Client: The target is a pentapeptide repeat-containing protein from Cyanophyceae, perhaps one domain of it, and the binder is a 92-residue minibinder.

Target sequence: MVNLVQLEQLHQGVASWNQWRDRHPEVSVDLSEADLSGLDLQQANLRSVDLTNANLSHANLSHADLSGAVLRQVDMSHADLSHAQVLNTPLNWADSRGTCFTQMRFTRLPKLSLHLETSLMARGAIALDPVEP

Starting binder sequence: SKELEKEKQKALKLIRKYIKLFKKLLDKAEKLGGGGRRKAVKELRKLYKQARKDSRPAMEIFESDAYEFSEEDLAVIDEFVGAYLQVQEVLS

Structure prediction before any mutation:
């Protein structure tokens, strides 16, 4: 379930949020089921955040970093993910109706559907291969 | 375990149902014009919303490392994602 303190921190603005994330990299962030619709989250550090079933519809996520986030059943319809990073994160079940994926970077994962990979690239996203150790 | 396999197959059975319904309404939306297309799209929108809700167990099972997926099981997931994306395109 959503952590209400962390949600309030995000509502105070991306600059202060990113500063907090940088100072507390060990803290797990739970924004599952949160209503983040329409927010300006440009450049937000959302790495490894649990966004399960969160509402990101109409949000500005341009240049945001969602790498390693949990995006199960996330609603990102009409969101702007241009130039965002979504590395090592499956997107199979996201609602991406009308989402802008221009220059979004994502990883070709074994559990990522080929249909989704093809769709994202057709919509302007950039596929990266996973880095093996 | 036999319990995990039963749980997975139950979730996949529901996914197969949605694959069939999506494909039927997508075909109608492609072939019909005017009011027929508008009705098919309206039905697709309702179906899409319900499918997102009902597919959650299958999605959680697929992303978990606890379940074994056969080639047939993986094909069901892939077919669903394909149909799901086509519905999103129509509803965009």
């Amino acid at each position: 379930m959503v952590n209400l303190v962390q949600l309030e921190q995000l509502h105070q603005g991306v600059a202060s949020w990113n500063q907090w994330r940088d100072r507390h990299p060990e803290v797990s962030v739970d924004l599952s089921e949160a209503d983040l619709s329409g927010l300006d989250l440009q450049q937000a550090n959302l790495r490894s955040v649990d966004l399960t079933n969160a509402n990101l519809s109409h949000a500005n996520l341009s240049h945001a970093d969602l790498s390693g986030a949990v995006l199960r059943q996330v609603d990102m319809s009409h969101a702007d993910l241009s130039h965002a990073q979504v590395l090592n994160t499956p997107l199979n079940w996201a609602d991406s109706r009308g989402t802008c994926f221009t220059q979004m970077r994502f990883t070709r994962l074994p559990k990522l559907s080929l249909h989704l990979e093809t769709s994202l690239m057709a919509r302007g996203a950039i596929a990266l291969d996973p880095v093996e150790p | 375990s036999k319990e995990l396999e039963k749980e997975k197959q139950k979730a996949l059975k529901l996914i197969r149902k949605y694959i069939k319904l999506f494909k039927k309404l997508l075909d109608k939306a492609e072939k019909l014009g005017g009011g027929g297309r508008r009705k098919a799209v309206k039905e697709l929108r309702k179906l899409y919303k319900q499918a997102r809700k009902d597919s959650r167990p299958a999605m959680e099972i697929f992303e978990s490392d606890a379940y074994e997926f056969s080639e047939e099981d993986l094909a069901v997931i892939d077919e669903f994602v394909g149909a799901y994306l086509q519905v999103q395109e129509v509803l965009s």

What is this target, and what does its site offer?

Consultant: Pentapeptide repeat proteins typically coil into a regular, four-sided β-helix. The site here is mostly loops: N53, R72 to D75, P90 to G98, K111 and S113, plus helical L114, H115, L116 and S119. It mixes an exposed aromatic, W93, with the charges of R72, D95, R97 and K111. No binding experiment supports what follows; structures and outcomes alike are computed.

Client: How does the starting binder, our first parent, sit there?

Consultant: Through helices 2 and 3. On helix 2, Y48 meets target D95 and R97, R52 hydrogen-bonds to the target backbone at Q73 and W93, and E63 pairs with target R72. On helix 3, D78 bonds to target S113 and H115, Y84 and Q88 reach the backbone around target W93 and A94, and L85 lies against target H115 and L116. F62, I77 and F80 surround target W93.

Client: Take Y48E+Q88P, one replacement on each of those helices. What happens?

Consultant: This mutant is predicted to be deleterious, so the parent stays. E48 gains a salt bridge with target R97 but sits near D95, where like charges probably repel. P88 loses Q88's hydrogen bonds to target A94 and S96. The salt bridges from E63 to target R72 and D65 to target K111 also disappear.

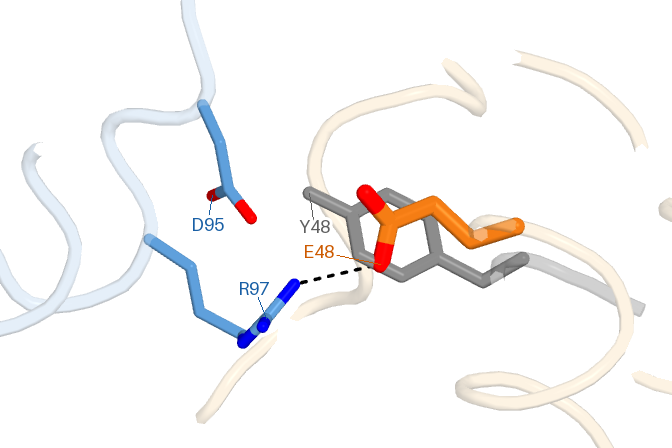
The Y48E replacement, with the old side chain in gray, the new one in orange, and target D95 and R97 in blue. Throughout, dashed lines are the polar contacts of just the one model drawn; only those that persist from model to model count as bonds in the text.

Client: And R52A+V81N+Q88R? V81 is on helix 3, against target N92 and S113.

Consultant: Strongly deleterious, by prediction; the parent is kept. The model finds no reliable pose, so the new contacts are unknown. One likely factor is that A52 cannot make R52's side-chain hydrogen bonds to the target backbone.

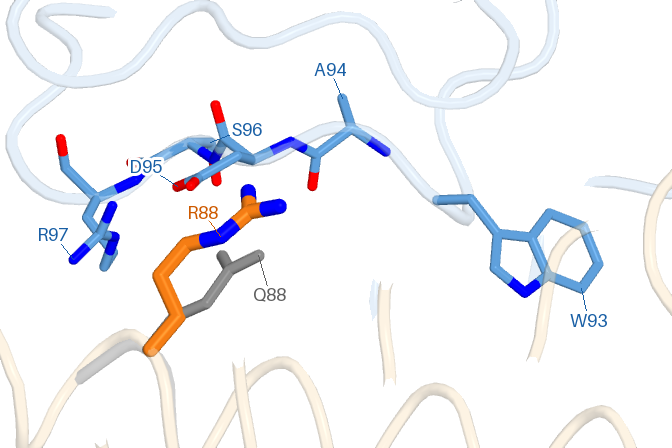
The Q88R replacement laid onto the earlier design's pose, near target W93, A94, D95, S96 and R97.

Client: Next, Y48W+F62L+D78G against the same parent.

Consultant: The prediction is deleterious, and the parent is unchanged. W48 still lies against target D95 and R97 but loses the hydrogen bond to D95. L62 keeps F62's contacts with target W93 and K111. G78 has no side chain to replace D78's bonds to target S113 and H115, a probable cost.

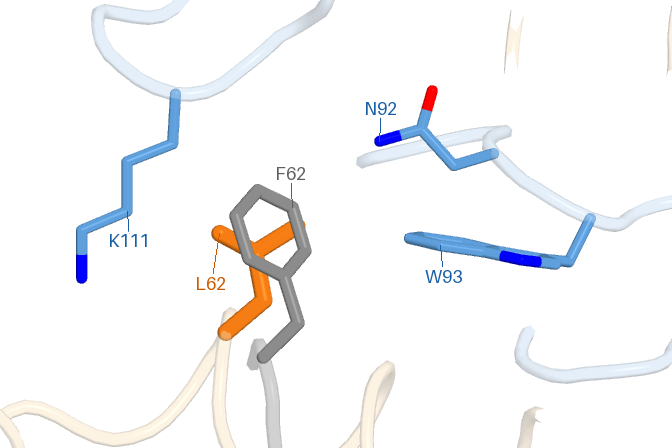
The F62L replacement beside target N92, W93 and K111.

Client: What about R52V+V81F+Q88T?

Consultant: It is predicted to be strongly deleterious, and the parent carries on. Again the pose is unreliable. V52 is nonpolar, so it probably leaves the target backbone at Q73 and W93 without the hydrogen bonds R52 supplied.

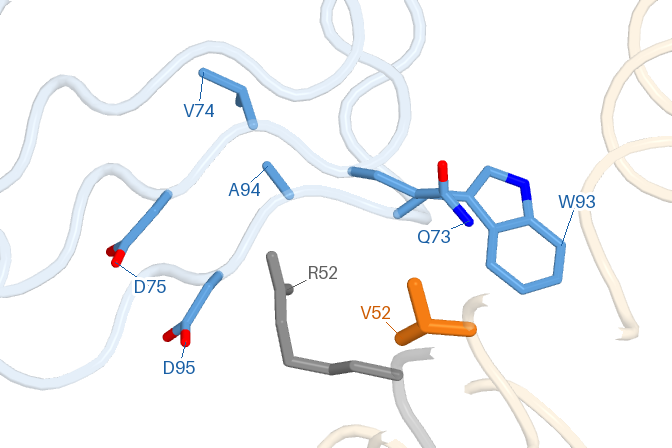
The R52V replacement near target Q73, V74, D75, W93, A94 and D95.

Client: Now M59L+L85Q. M59 is on helix 2, touching target R72, Q73 and W93.

Consultant: This one is predicted to be deleterious; the parent remains. L59 keeps target Q73 and W93 but trades R72 for N92. Q85 gives up target H115 and L116 for a hydrogen bond to S119, and polar glutamine is probably a poor match for greasy L116. Y84 also loses its bond to the A94 backbone.

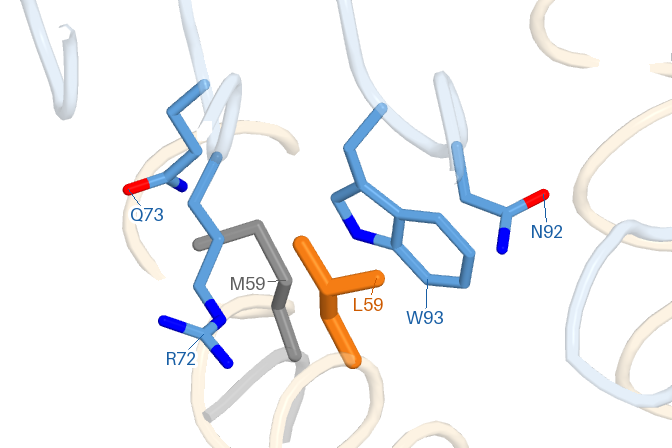
The M59L replacement near target R72, Q73, N92 and W93.

Client: And E63I+Y84F+S92Y, where S92 only grazes target R97 and G98?

Consultant: Strongly deleterious is the prediction, so the parent stands. No dependable pose emerges. I63 has no charge to pair with target R72, which may be part of the trouble.

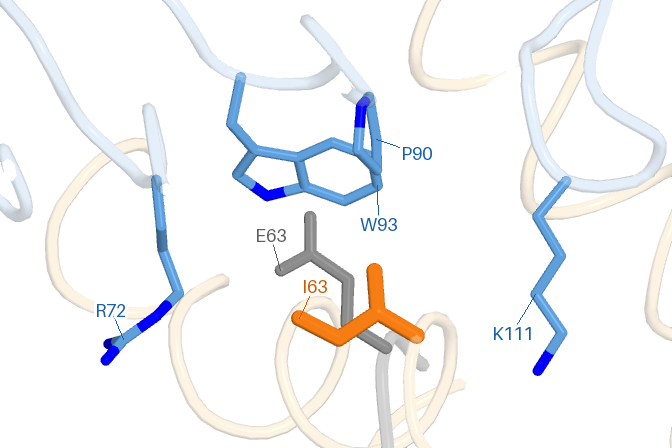
The E63I replacement near target R72, P90, W93 and K111.

Client: Consider K53E+D78I. K53 has only a slight contact with target Q73.

Consultant: The mutant is predicted to be deleterious, leaving the parent in place. E53 makes no lasting contact. I78 only brushes target H115; being nonpolar, it probably cannot replace D78's hydrogen bonds to S113 and H115.

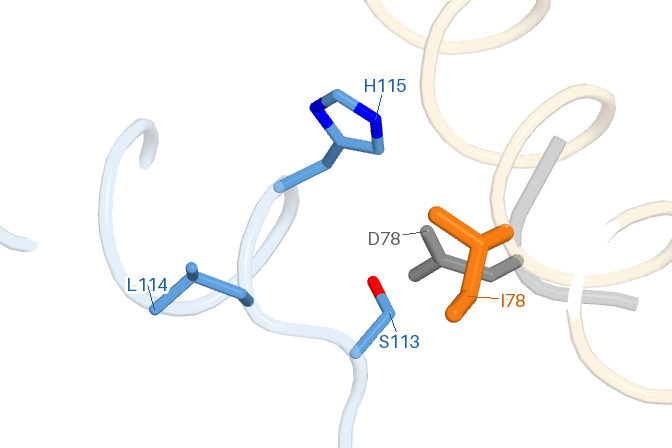
The D78I replacement near target S113, L114 and H115.

Client: Then R52H+R56Y, two helix 2 positions near target Q73?

Consultant: Deleterious, the predictions say, and the parent is retained. H52 still bonds to target Q73 but loses the W93 backbone and D95, perhaps because it is shorter than arginine. Y56 lies against target T52 and Q73. Elsewhere, D65 loses its salt bridge with target K111.

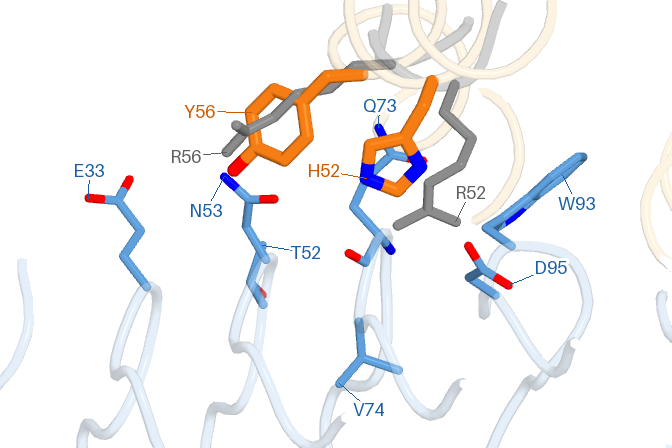
The R52H and R56Y replacements near target E33, T52, N53, Q73, V74, W93 and D95.

Client: On helix 3, what does I77M+F80Y+Q88K do?

Consultant: It is predicted to be deleterious; the parent is not replaced. M77 stays on target W93, while Y80 loses it. K88 forms salt bridges with target D75 and D95 but comes close to R97, a likely repulsion. The whole pose shifts and Y48 loses D95, so the individual effects cannot be separated.

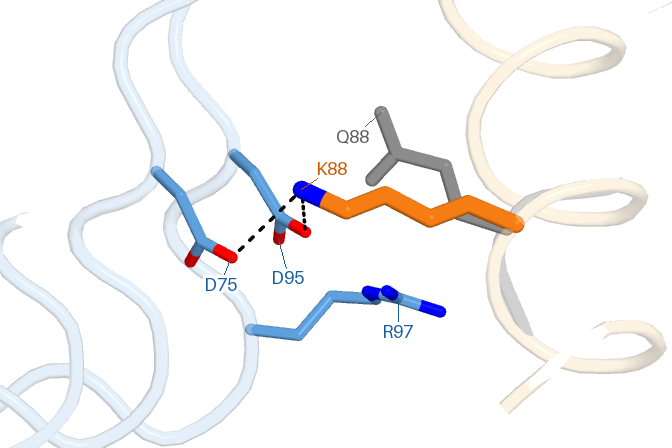
The Q88K replacement near target D75, D95 and R97, with the old binder laid onto the new pose.

Client: How does Y48F+L85A fare?

Consultant: Strongly deleterious, as predicted, so the parent holds. F48 keeps its packing on target D95 and R97 without the hydrogen bond to D95. A85 loses target H115 and L116 and merely grazes S119, probably because it is too small. I77 also loses W93.

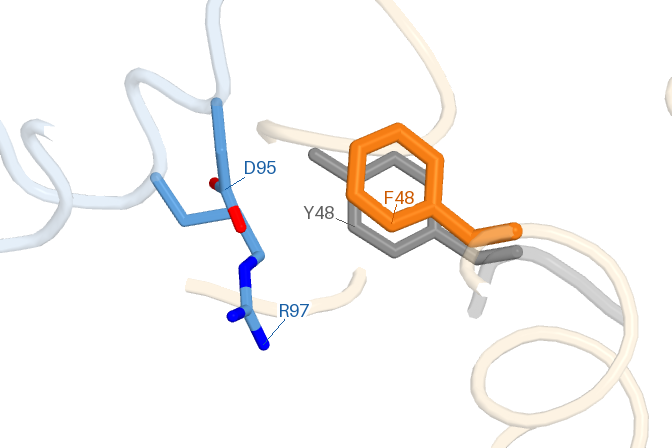
The Y48F replacement beside target D95 and R97.

Client: What about Y48S+M59F+D78Y?

Consultant: A strongly deleterious result is predicted, and the parent is unchanged. The pose is too uncertain to read contacts from. S48 is much smaller than tyrosine and probably covers target D95 and R97 poorly.

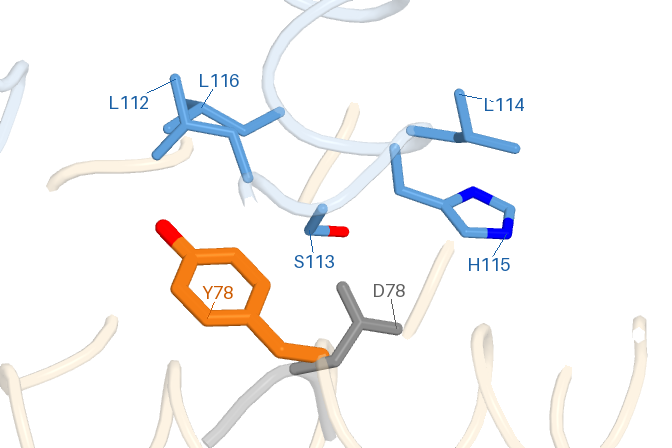
The D78Y replacement near target L112, S113, L114, H115 and L116.

Client: And Y48H+F62I+E63Y?

Consultant: This is predicted to be strongly deleterious; the parent stays. H48 hardly meets target D95 and R97, while I62 preserves F62's contacts. Y63 finds target P90 and N92 but, lacking a negative charge, gives up the salt bridge with R72. R52 also loses its bond to the W93 backbone.

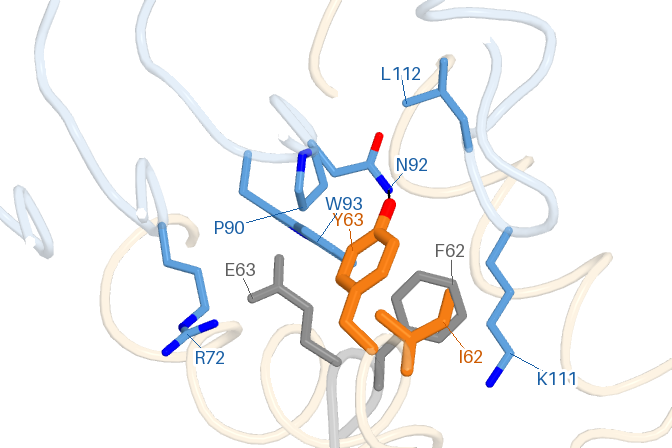
The E63Y and F62I replacements near target R72, P90, N92, W93, K111 and L112.

Client: Now F62H+L85V, one replacement on each interface helix.

Consultant: Beneficial, according to the prediction, so this mutant becomes the parent. H62 keeps F62's contacts with target W93 and K111. V85 holds on to L116 but lets go of H115. E63 gains a backbone hydrogen bond to target K111, and Q88 adds packing on S96. These small differences do not clearly explain the gain or say which replacement matters.

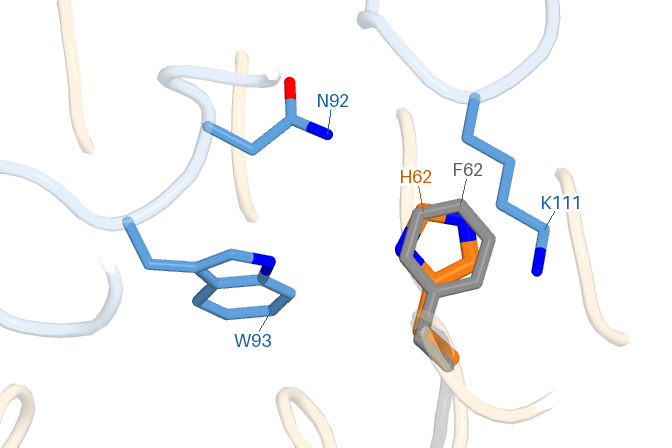
The F62H replacement near target N92, W93 and K111.

Client: From that parent, E30D+M59A+H62L? Residue 30 is on helix 1, away from the target.

Consultant: The prediction is beneficial again, and this mutant is the new parent. D30 still has no target contact. A59 keeps target R72, Q73 and W93; L62 keeps W93 but drops K111. R52 adds a bond to the V74 backbone, S55 one to Q73 and R56 one to N53. The smaller A59 may give these neighbors room, though the trio was not separated.

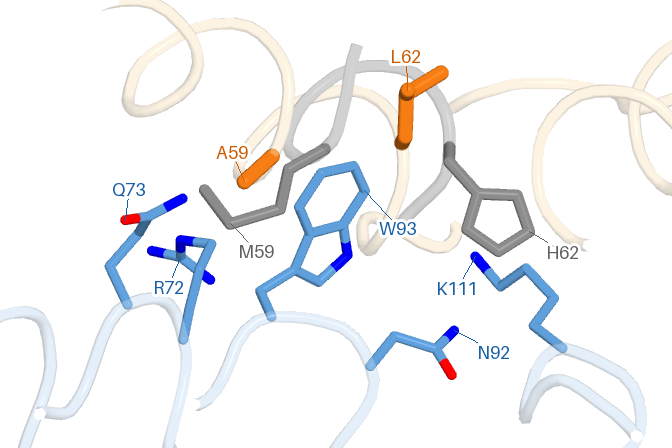
The M59A and H62L replacements near target R72, Q73, N92, W93 and K111.

Client: Against the new parent, R52Q+G82T? G82 barely meets target S113 and H115.

Consultant: Predicted to be deleterious, it leaves the parent in place. Q52 bonds to target Q73 and D95 but loses R52's bonds to the backbone of Q73, V74 and W93, possibly because glutamine is shorter. T82 gains packing on H115, yet Y84 loses its backbone bonds at W93 and A94.

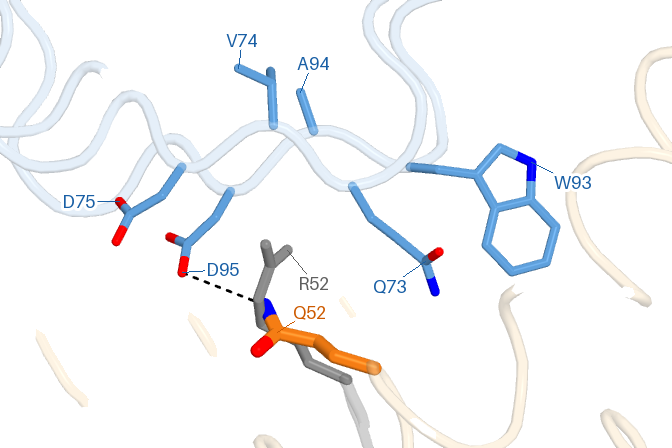
The R52Q replacement near target Q73, V74, D75, W93, A94 and D95.

Client: And S70T+V85L? S70 is in a loop without target contacts.

Consultant: It is predicted to be neutral, so the parent is kept. T70 also touches nothing on the target. L85 recovers H115 while keeping L116; both side chains are greasy, which probably makes them interchangeable here.

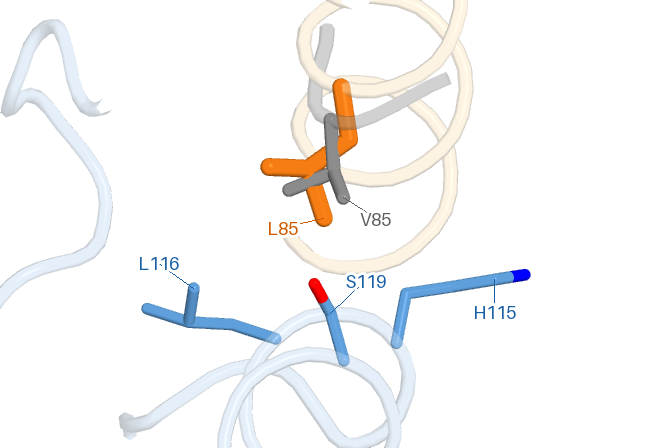
The V85L replacement near target H115, L116 and S119.

Client: R56Y+L74G? L74, on helix 3, touches target K111.

Consultant: Deleterious by prediction; the parent remains. Y56 still packs on target N53 and Q73 but bonds to E33 instead of N53. G74 has no side chain to cover K111, a likely loss, and F69 and S64 lose their contacts there too.

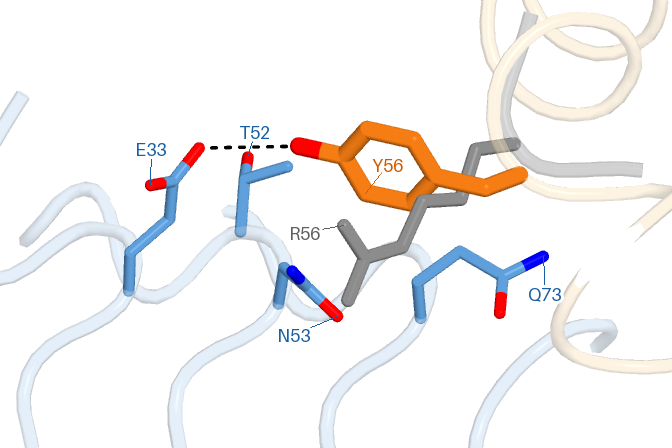
The R56Y replacement near target E33, T52, N53 and Q73.

Client: What of F80L+V81L+Y84M, all on helix 3?

Consultant: The mutant is predicted to be deleterious, and the parent stands. L80 still covers target W93, and L81 adds W93 to V81's contacts. M84 loses lasting contact; without a hydroxyl, it probably cannot replace Y84's bonds to the backbone of W93 and A94.

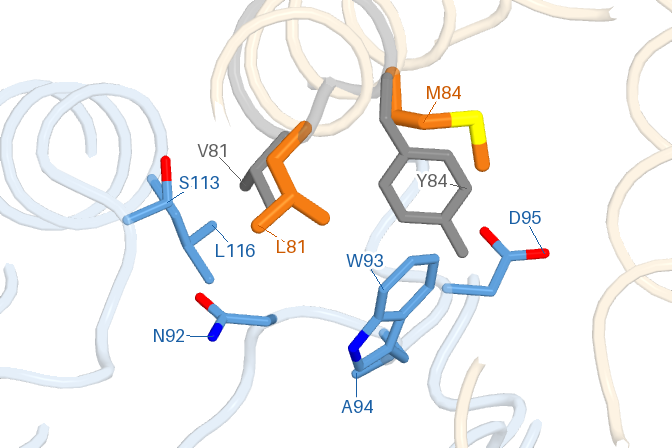
The V81L and Y84M replacements near target N92, W93, A94, D95, S113 and L116.

Client: And S55T+E63D?

Consultant: Neutral is the prediction, so the parent is retained. T55 keeps the hydrogen bond to target Q73. D63 keeps the salt bridge with R72 and the backbone bond to K111, trading P90 for W93. Each replacement preserves the key chemistry, which probably explains the tie.

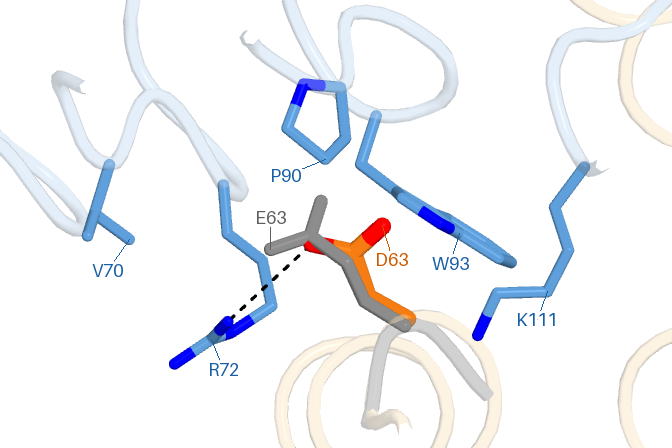
The E63D replacement near target V70, R72, P90, W93 and K111.

Client: Which design is best overall, then?

Consultant: The current parent, which is the start plus E30D+M59A+F62L+L85V. Against the starting design, it is predicted to be strongly beneficial.

Final binder sequence: SKELEKEKQKALKLIRKYIKLFKKLLDKADKLGGGGRRKAVKELRKLYKQARKDSRPAAEILESDAYEFSEEDLAVIDEFVGAYVQVQEVLS

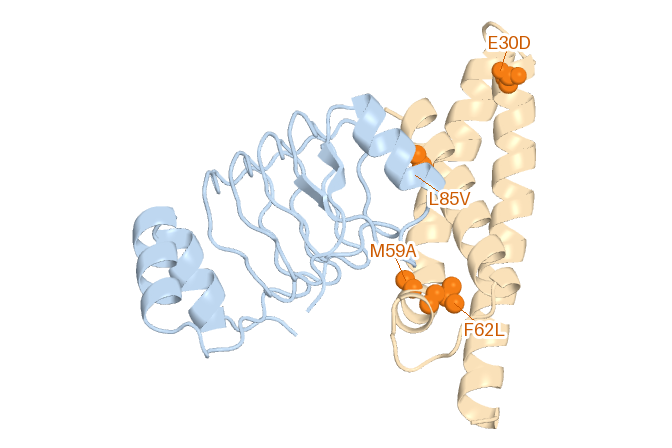
The whole final complex, with the target in pale blue, the binder in pale orange, and the side chains that differ from the start as orange spheres.

Client: So what does this target want from a binder?

Consultant: The predictions favor a polar frame around target W93. On helix 2, they favor R52, long and hydrogen-bonding, for the backbone from Q73 to W93; Y48, aromatic with a hydroxyl, for D95 and R97; and an acid at 63 for R72. On helix 3, they favor D78 for S113 and H115, Y84 for the backbone at W93 and A94, and Q88 for A94 and S96. Every mutant that altered R52, Y48, D78, Y84 or Q88 is predicted to be deleterious, though always with other replacements alongside.

Some positions ask for size or greasiness more than identity. Small A59 belongs to a beneficial trio, while L59 and F59 appear only in deleterious mutants. At 85, valine and leucine look interchangeable against L116, whereas alanine and glutamine occur in deleterious company. Position 62 is less settled: leucine appears in both a beneficial and a deleterious mutant, so its neighbors matter.

The predictions advise against an acid at 48 beside D95, added positive charge at 88 near R97, an uncharged residue at 63, and glycine at 74 or 78. Since replacements came in groups, these are leanings, not isolated effects.